Designing a minibinder against a rotifer Ycf48/Hcf136-like protein

How can a small protein grip a surface made mostly of beta strands, where oily side chains lie among charged ones and backbone groups need hydrogen-bond partners? That is the problem posed by this site on the photosynthesis system II assembly factor Ycf48/Hcf136-like domain-containing protein from Bdelloidea. All structures and binding effects here, however plausible, are computed predictions rather than measurements.

The target sequence, possibly one domain of the protein, is: MTIHFIWIQNSSTRGSNVLIEKGDGRQARVRNGETDGVNWEVPRWTSGQRLIVNNNGPRIWFVDRDNALLVSTDEGNSWHHYMAIRGGDRYGMMIRDDGVAFQKL

The 75-residue starting binder is: LKISFEELEKLYEKKGLKTSKEKAEFIDELVEENLKKNLKLSDGYIHFLYFYPDKNGKFVLEDFIEPKKKKKKKQ

Computed backbone of the complex, before any changes:
């Protein structure tokens, strides 16, 4: 089981929308100060899909590879480890002006 | 904890960590140790893990605690 975001909140102060997209065609816009309460799943590496968060800073890509959450800031050219993925873990994501924060629920 | 991805890569190499699982679990251990020893998480606080560029543009992982939000309106 991969990581699930129970909610994604746009906590930026700049009033811009945050675009969340996944390679299966699913997209959502989250306005400044709003929360998308739809459960988002981080795609597995083998799917070829990535979870992409487009905010005021760099576009941030996420993928589940071998039960590790990986992150890229260079459109998938390099990947870095963020945290382990454990079955049953649930998270909230807060998108801020220059980065992304995860709160374990 | 405040640590750059470059610092993490050096630690993986030093400790012989090879797989994504090993590397991710190592990060979890660093975060857990910091939470217990330095942040001292208690009831009424939330813990979160922040990914952001520092002032030099180098991406870091940093964890924080904050008081749980009170539901009081300002007016």
């Amino acid at each position: 089981m991969t990581i699930h975001f129970i909610w994604i909140q746009n906590s930026s102060t700049r009033g811009s929308n945050v675009l969340i997209e996944k390679g299966d065609g699913r997209q959502a816009r989250v306005r400044n100060g709003e929360t998308d309460g739809v459960n988002w799943e981080v795609p597995r590496w083998t799917s070829g899909q990535r979870l992409i968060v487009n905010n005021n800073g760099p576009r941030i890509w996420f993928v589940d590879r071998d039960n590790a959450l990986l992150v890229s800031t260079d459109e998938g050219n390099s990947w870095h480890h963020y945290m382990a993925i454990r079955g049953g873990d649930r998270y909230g994501m807060m998108i801020r002006d220059d980065g992304v924060a995860f709160q374990k629920l | 904890l405040k640590i750059s991805f470059e610092e993490l890569e050096k630690l993986y190499e030093k400790k012989g960590l090879k797989t994504s699982k090993e590397k991710a679990e190592f990060i979890d251990e660093l975060v857990e140790e910091n939470l217990k020893k330095n942040l001292k998480l208690s009831d009424g606080y939330i813990h979160f893990l922040y990914f952001y560029p520092d002032k030099n543009g180098k991406f870091v992982l940093e964890d924080f605690i904050e008081p749980k939000k009170k539901k009081k309106k300002k007016q």

The binder's second strand pairs with the target backbone at Val100 and Phe102, while its second helix lies over the target stretch from His81 to Arg86. Each trial mutates the best binder so far, called the reference, which is initially the starting design.

Should we keep or cut phenylalanine 51 to tyrosine? This second-strand residue rests against target Ile60, Val71, Thr73 and Tyr82. Cut it: predicted binding is far worse. Tyrosine preserves those contacts and adds a hydrogen bond to target His80, but binder Phe5 loses touch with target Val71. The largely nonpolar pocket may accommodate a hydroxyl poorly, even one with a partner.

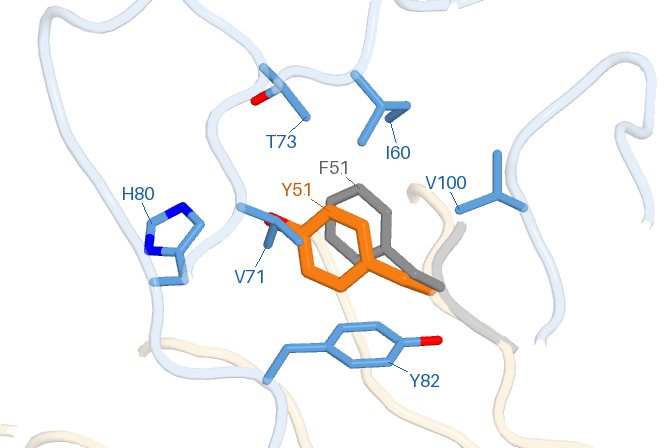
Phenylalanine 51 to tyrosine near target Ile60, Val71, His80 and Tyr82, with the old side chain gray, the new one orange and target residues blue. Each close-up shows one of several predicted models, with close polar atoms joined by dashes; only those that persist from model to model count as bonds in the text.

Does leucine 61 to methionine make the binder stick better? The leucine, on the third strand, leans on target Tyr82. No, predicted binding is worse. Methionine reaches the same ring, so the contacts explain little; its more flexible chain may be costlier to hold in place.

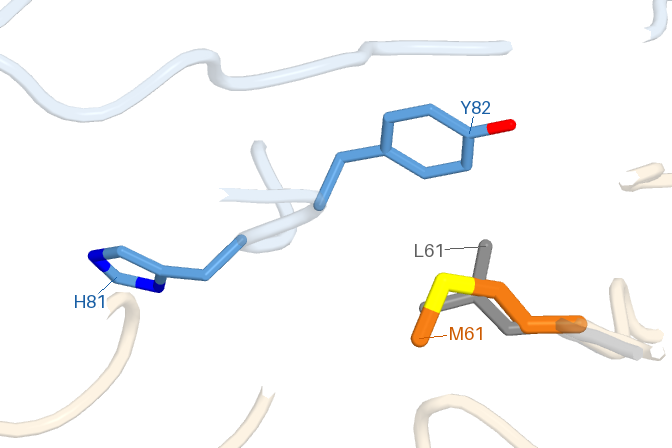
Leucine 61 to methionine beside target His81 and Tyr82.

Is a variant combining isoleucine 27 to leucine with phenylalanine 51 to leucine worse than the reference? Ile27, on the second helix, touches target His81 and Tyr82, while Phe51 occupies the pocket beside Tyr82. Yes, it is predicted to bind less well. Leu27 loses target His81, and Leu51 gives up target Thr73 while touching Val100. Both remain hydrophobic, so shape probably matters, though either could be responsible.

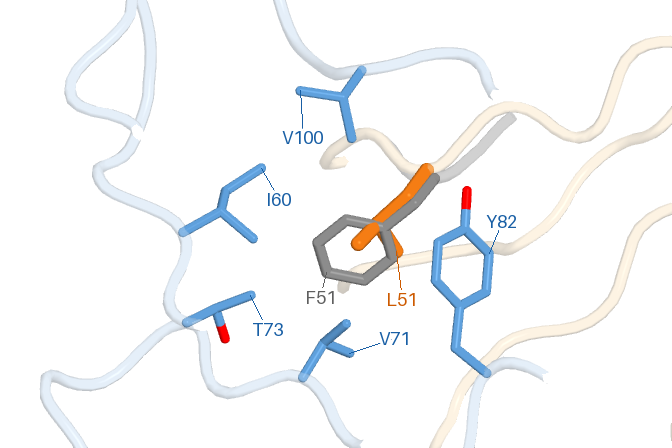
Phenylalanine 51 to leucine among target Ile60, Val71, Thr73, Tyr82 and Val100.

Does the binder retain less affinity with serine 20 to aspartate? This serine on the second helix hydrogen-bonds to target His81. No, it holds more in the prediction, and this variant becomes the reference. Aspartate keeps the hydrogen bond, nestles against the histidine and forms a salt bridge with target Arg65. That pairing apparently outweighs having the target's negative Asp66 nearby.

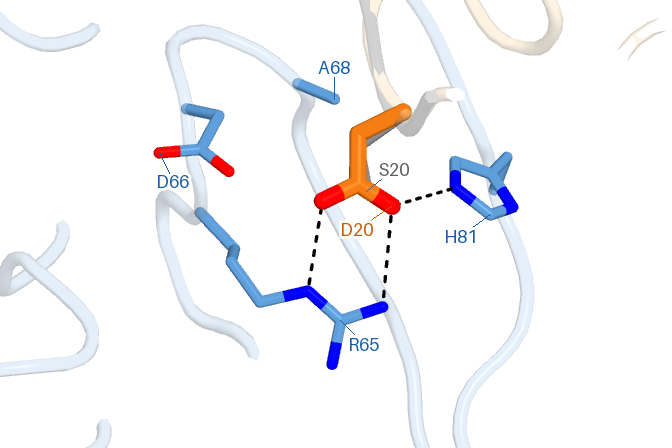
Serine 20 to aspartate near target Arg65, Asp66 and His81.

Does lysine 74 to asparagine tighten or loosen the complex? The lysine sits in the binder's tail with no lasting target contact. Neither; the modelled complex is about as tight, and the reference stands. Asparagine finds no partner either, so this charge seems dispensable.

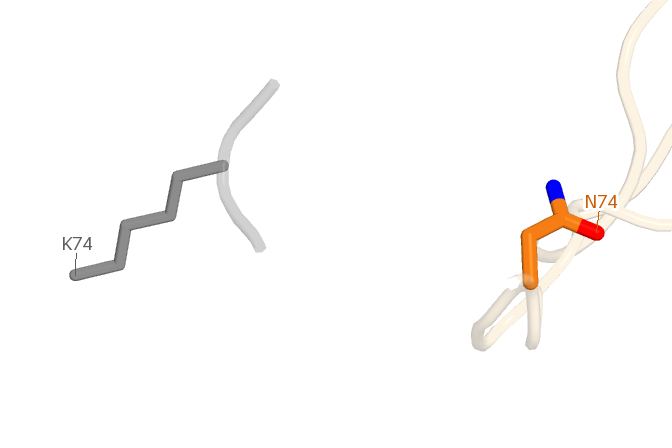
Lysine 74 to asparagine, with the old binder laid onto the new pose and no target residue close enough to draw.

How would phenylalanine 5 to tyrosine, together with leucine 49 to isoleucine, change engagement? Phe5, on the first helix, touches target Val71 and His80. Leu49, on the second strand, lies against target Tyr82 and hydrogen-bonds through its backbone to Tyr82 and Phe102. Predicted engagement is essentially unchanged, so neither is adopted. Tyr5 trades Val71 for contact with target His81 and a hydrogen bond to its backbone, while Ile49 preserves the leucine's interactions. Binder Phe51 exchanges target Ile60 for His80, so gains and losses may cancel.

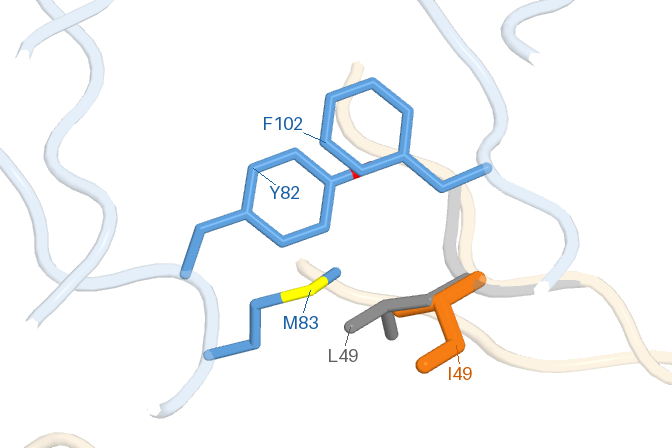
Leucine 49 to isoleucine beside target Tyr82, Met83 and Phe102.

What is the call on leucine 49 to isoleucine paired with phenylalanine 51 to arginine? Both original residues touch target Tyr82 and pair with the target backbone, at Phe102 and Val100 respectively. Cut the pair; predicted binding worsens. Arg51 touches Tyr82 and bonds to its backbone but loses the rest of the pocket and the Val100 pairing, while Ile49 only grazes the target. Since Ile49 was tolerated in the previous combination, a charge unsuited to the oily pocket is the likelier cause.

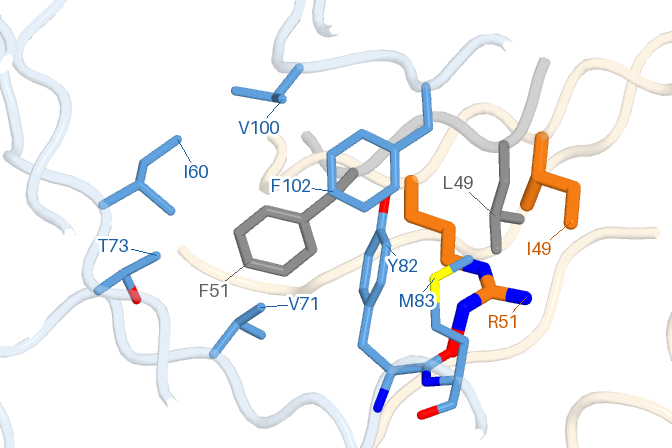
Phenylalanine 51 to arginine and leucine 49 to isoleucine near target Ile60, Val71, Tyr82, Val100 and Phe102.

Would lysine 71 to valine help the binder stick? This tail lysine has no steady partner on the target. No, predicted binding stays roughly where it was, and the lysine remains. Valine also makes no lasting contact, leaving its oily surface nothing on the target to cover.

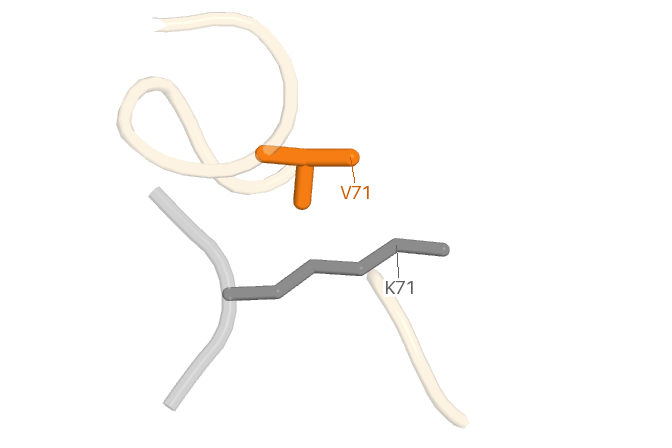
Lysine 71 to valine, with the old binder superimposed on the new pose and no target residue within drawing range.

Is binding worse with aspartate 20 to arginine plus isoleucine 46 to leucine? Asp20 engages target Arg65 and His81, and Ile46, on the second strand, touches target Gln103. Yes, the prediction is worse. Arg20 forms a salt bridge with target Asp66, but brings positive charge against Arg65 and loses the hydrogen bond to His81. Leu46 still touches Gln103. The charge reversal is the more likely culprit, although it is not tested alone.

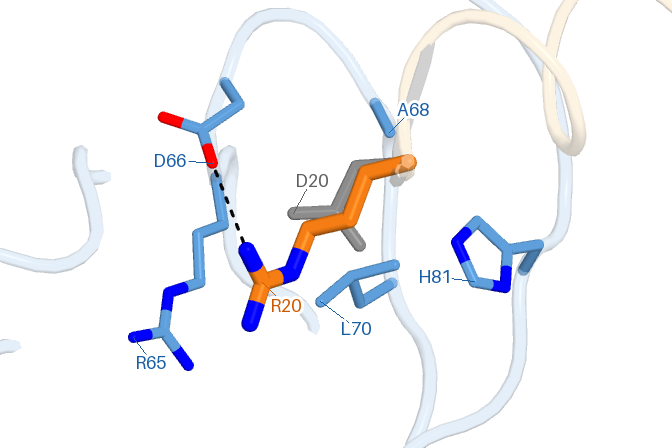
Aspartate 20 to arginine near target Arg65, Asp66 and His81.

Is less affinity retained after phenylalanine 51 to serine and leucine 61 to isoleucine? Phe51 reaches target Ile60, Val71, Thr73, Tyr82 and Val100, while Leu61 touches only Tyr82. Yes, predicted affinity falls. Both replacements contact Tyr82, but serine loses the other pocket contacts and the backbone pairing with Val100. An underfilled pocket is a reasonable explanation, though the isoleucine may contribute.

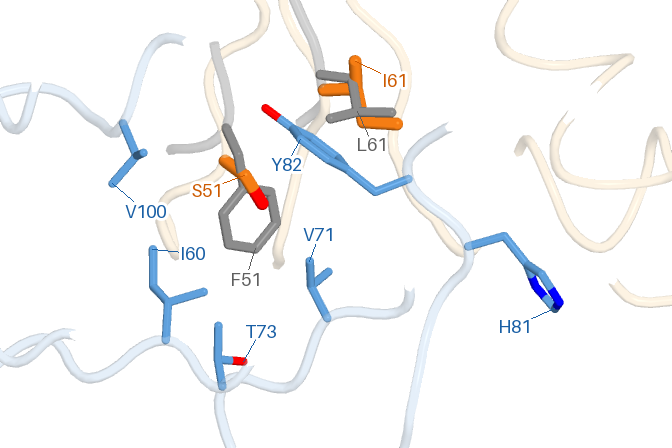
Phenylalanine 51 to serine and leucine 61 to isoleucine near target Ile60, Val71, Thr73, Tyr82 and Val100.

Do aspartate 28 to glutamate and phenylalanine 59 to tyrosine tighten the complex or loosen it? Asp28, on the second helix, forms a salt bridge with target Arg86, touches Ala84 and bonds to its backbone. Phe59, on the third strand, meets target Pro58 and Thr73. They do neither appreciably in the model, and are left behind. Glu28 keeps only the salt bridge and Tyr59 only Thr73, suggesting that the lost contacts matter relatively little.

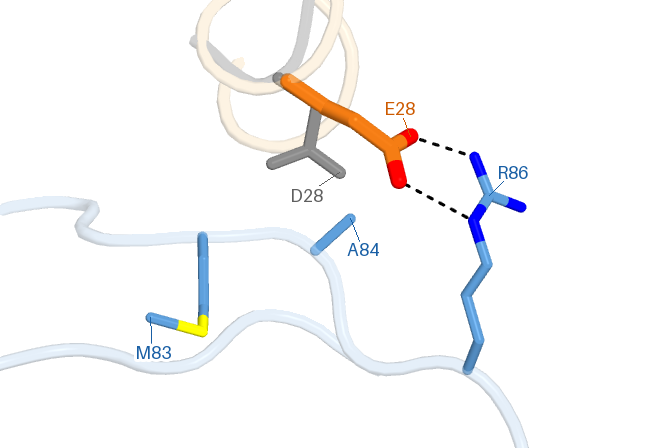
Aspartate 28 to glutamate beside target Met83, Ala84 and Arg86.

What would leucine 61 to aspartate do to engagement? The leucine provides a nonpolar contact with target Tyr82. It greatly weakens predicted engagement. Aspartate makes no steady target contact, and the binder adopts a different pose. A short, charged side chain is probably a poor substitute against the aromatic ring, and may also unsettle the binder's own strand.

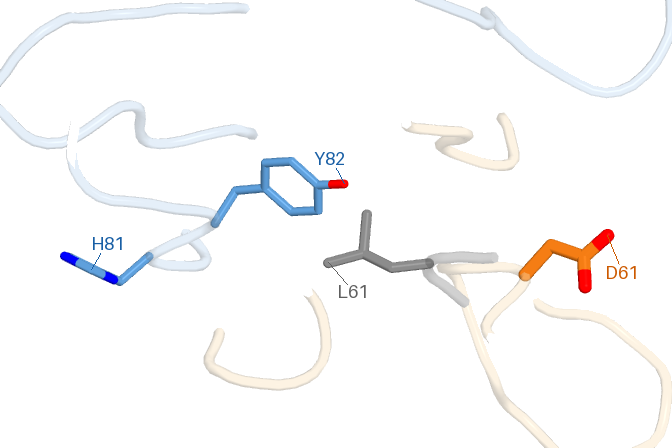
Leucine 61 to aspartate near target His81 and Tyr82.

Do we keep or cut lysine 23 to arginine with isoleucine 46 to alanine? Lys23, on the second helix, lies against target His81, and Ile46 against target Gln103. Keep both: predicted binding improves, making this the reference. The replacements touch the same partners, while binder Glu66 loses its salt bridge to target Arg96, so the contacts do not explain the gain. Arginine's flat end may suit the histidine ring, or alanine may relieve crowding, but neither can be credited separately.

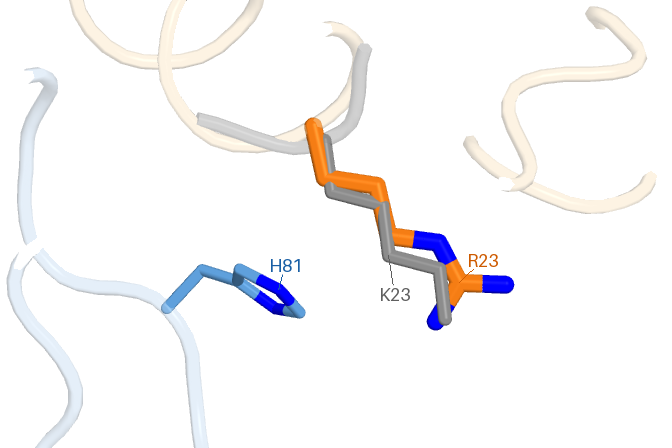
Lysine 23 to arginine beside target His81.

Can arginine 23 to proline make the binder stick better? The arginine reaches from its helix to target His81. No, predicted binding is far worse. No reliable pose emerges, so new contacts cannot be described. Proline lacks the backbone hydrogen that a helix needs and may distort this part of the binder.

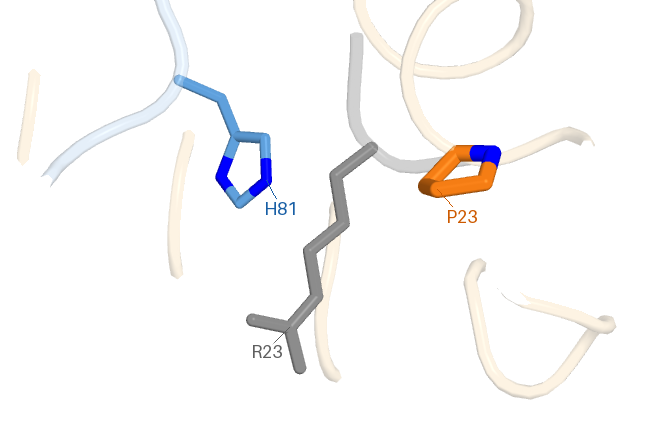
Arginine 23 to proline near target His81, with the variant laid onto the earlier design's pose.

Does tyrosine 50 to glutamate, alongside lysine 72 to proline, make a worse binder than the reference? Tyr50, on the second strand, covers target Arg96, Gly99, Val100 and Ala101, while Lys72 in the tail has no steady contact. No, predicted binding is about equivalent, and the reference stays. Glu50 loses Gly99 and Val100 but forms a salt bridge with Arg96, as does binder Glu66, while Pro72 remains unengaged. Charge pairing may compensate for the lost ring.

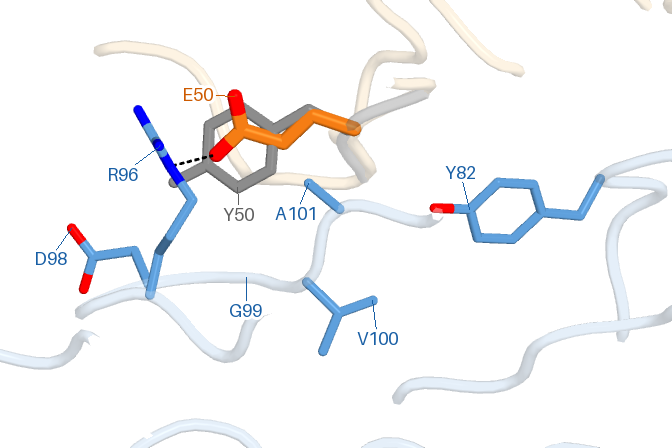
Tyrosine 50 to glutamate near target Arg96, Gly99, Val100 and Ala101.

Is affinity lower when tyrosine 50 to glutamate comes with phenylalanine 5 to tyrosine? Tyr50 spans target Arg96 and Gly99 through Ala101, and Phe5 touches target Val71 and His80. No, predicted affinity is much the same, and neither is carried forward. Glu50 again pairs with Arg96, and Tyr5 again gives up Val71 and bonds to the target His81 backbone. These polar interactions appear to replace nonpolar contact without improving on it.

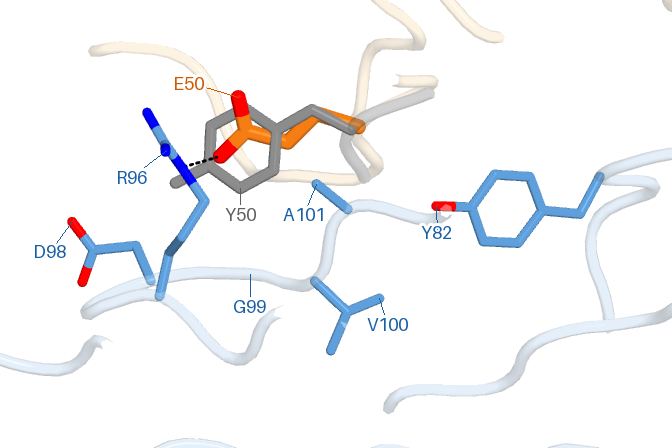
Tyrosine 50 to glutamate beside target Arg96, Asp98, Val100 and Ala101.

In the present reference, does lysine 71 to valine tighten or loosen the complex? The lysine still has no steady target contact. Neither; the modelled complex is about as tight, so the reference is retained. Valine again stays unengaged, consistent with a tail that contributes little.

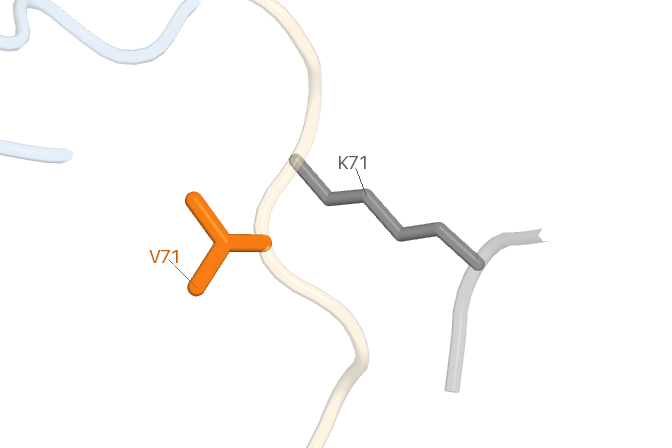
Lysine 71 to valine, with the old binder overlaid on the new pose and no target residue near enough to show.

Which design comes out best? It carries serine 20 to aspartate, lysine 23 to arginine and isoleucine 46 to alanine. It is predicted to bind better than the start, with a confidently modelled interface.

Its sequence is: LKISFEELEKLYEKKGLKTDKERAEFIDELVEENLKKNLKLSDGYAHFLYFYPDKNGKFVLEDFIEPKKKKKKKQ

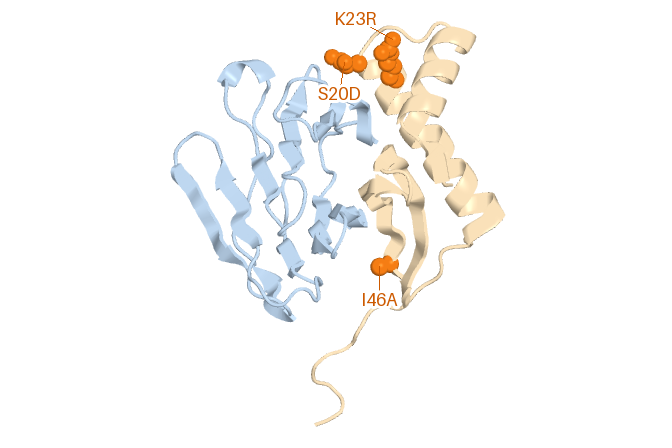
The whole final complex, with the target pale blue, the binder pale orange and side chains that differ from the start as orange spheres.

What does this target want from a binder? The predictions favor backbone pairing from binder positions 49 and 51 to target Phe102 and Val100, with nonpolar side chains gathered around target Tyr82. Phenylalanine suits position 51, in the pocket of target Ile60, Val71 and Thr73, and leucine suits position 61. Ile27 and Leu49 complete that cluster. On the helix, they favor aspartate at 20, facing target Arg65 and His81, and arginine at 23 together with alanine at strand position 46. An acid at 28 pairs with target Arg86.

Positions 5, 50 and 59 tolerate the alternatives tried in combination, and the tail mutations make little predicted difference. The predictions argue against tyrosine at 51, methionine or aspartate at 61, and proline at 23. With less certainty, because they come in pairs with other mutations, they also disfavor smaller or charged residues at 51 and a positive charge at 20.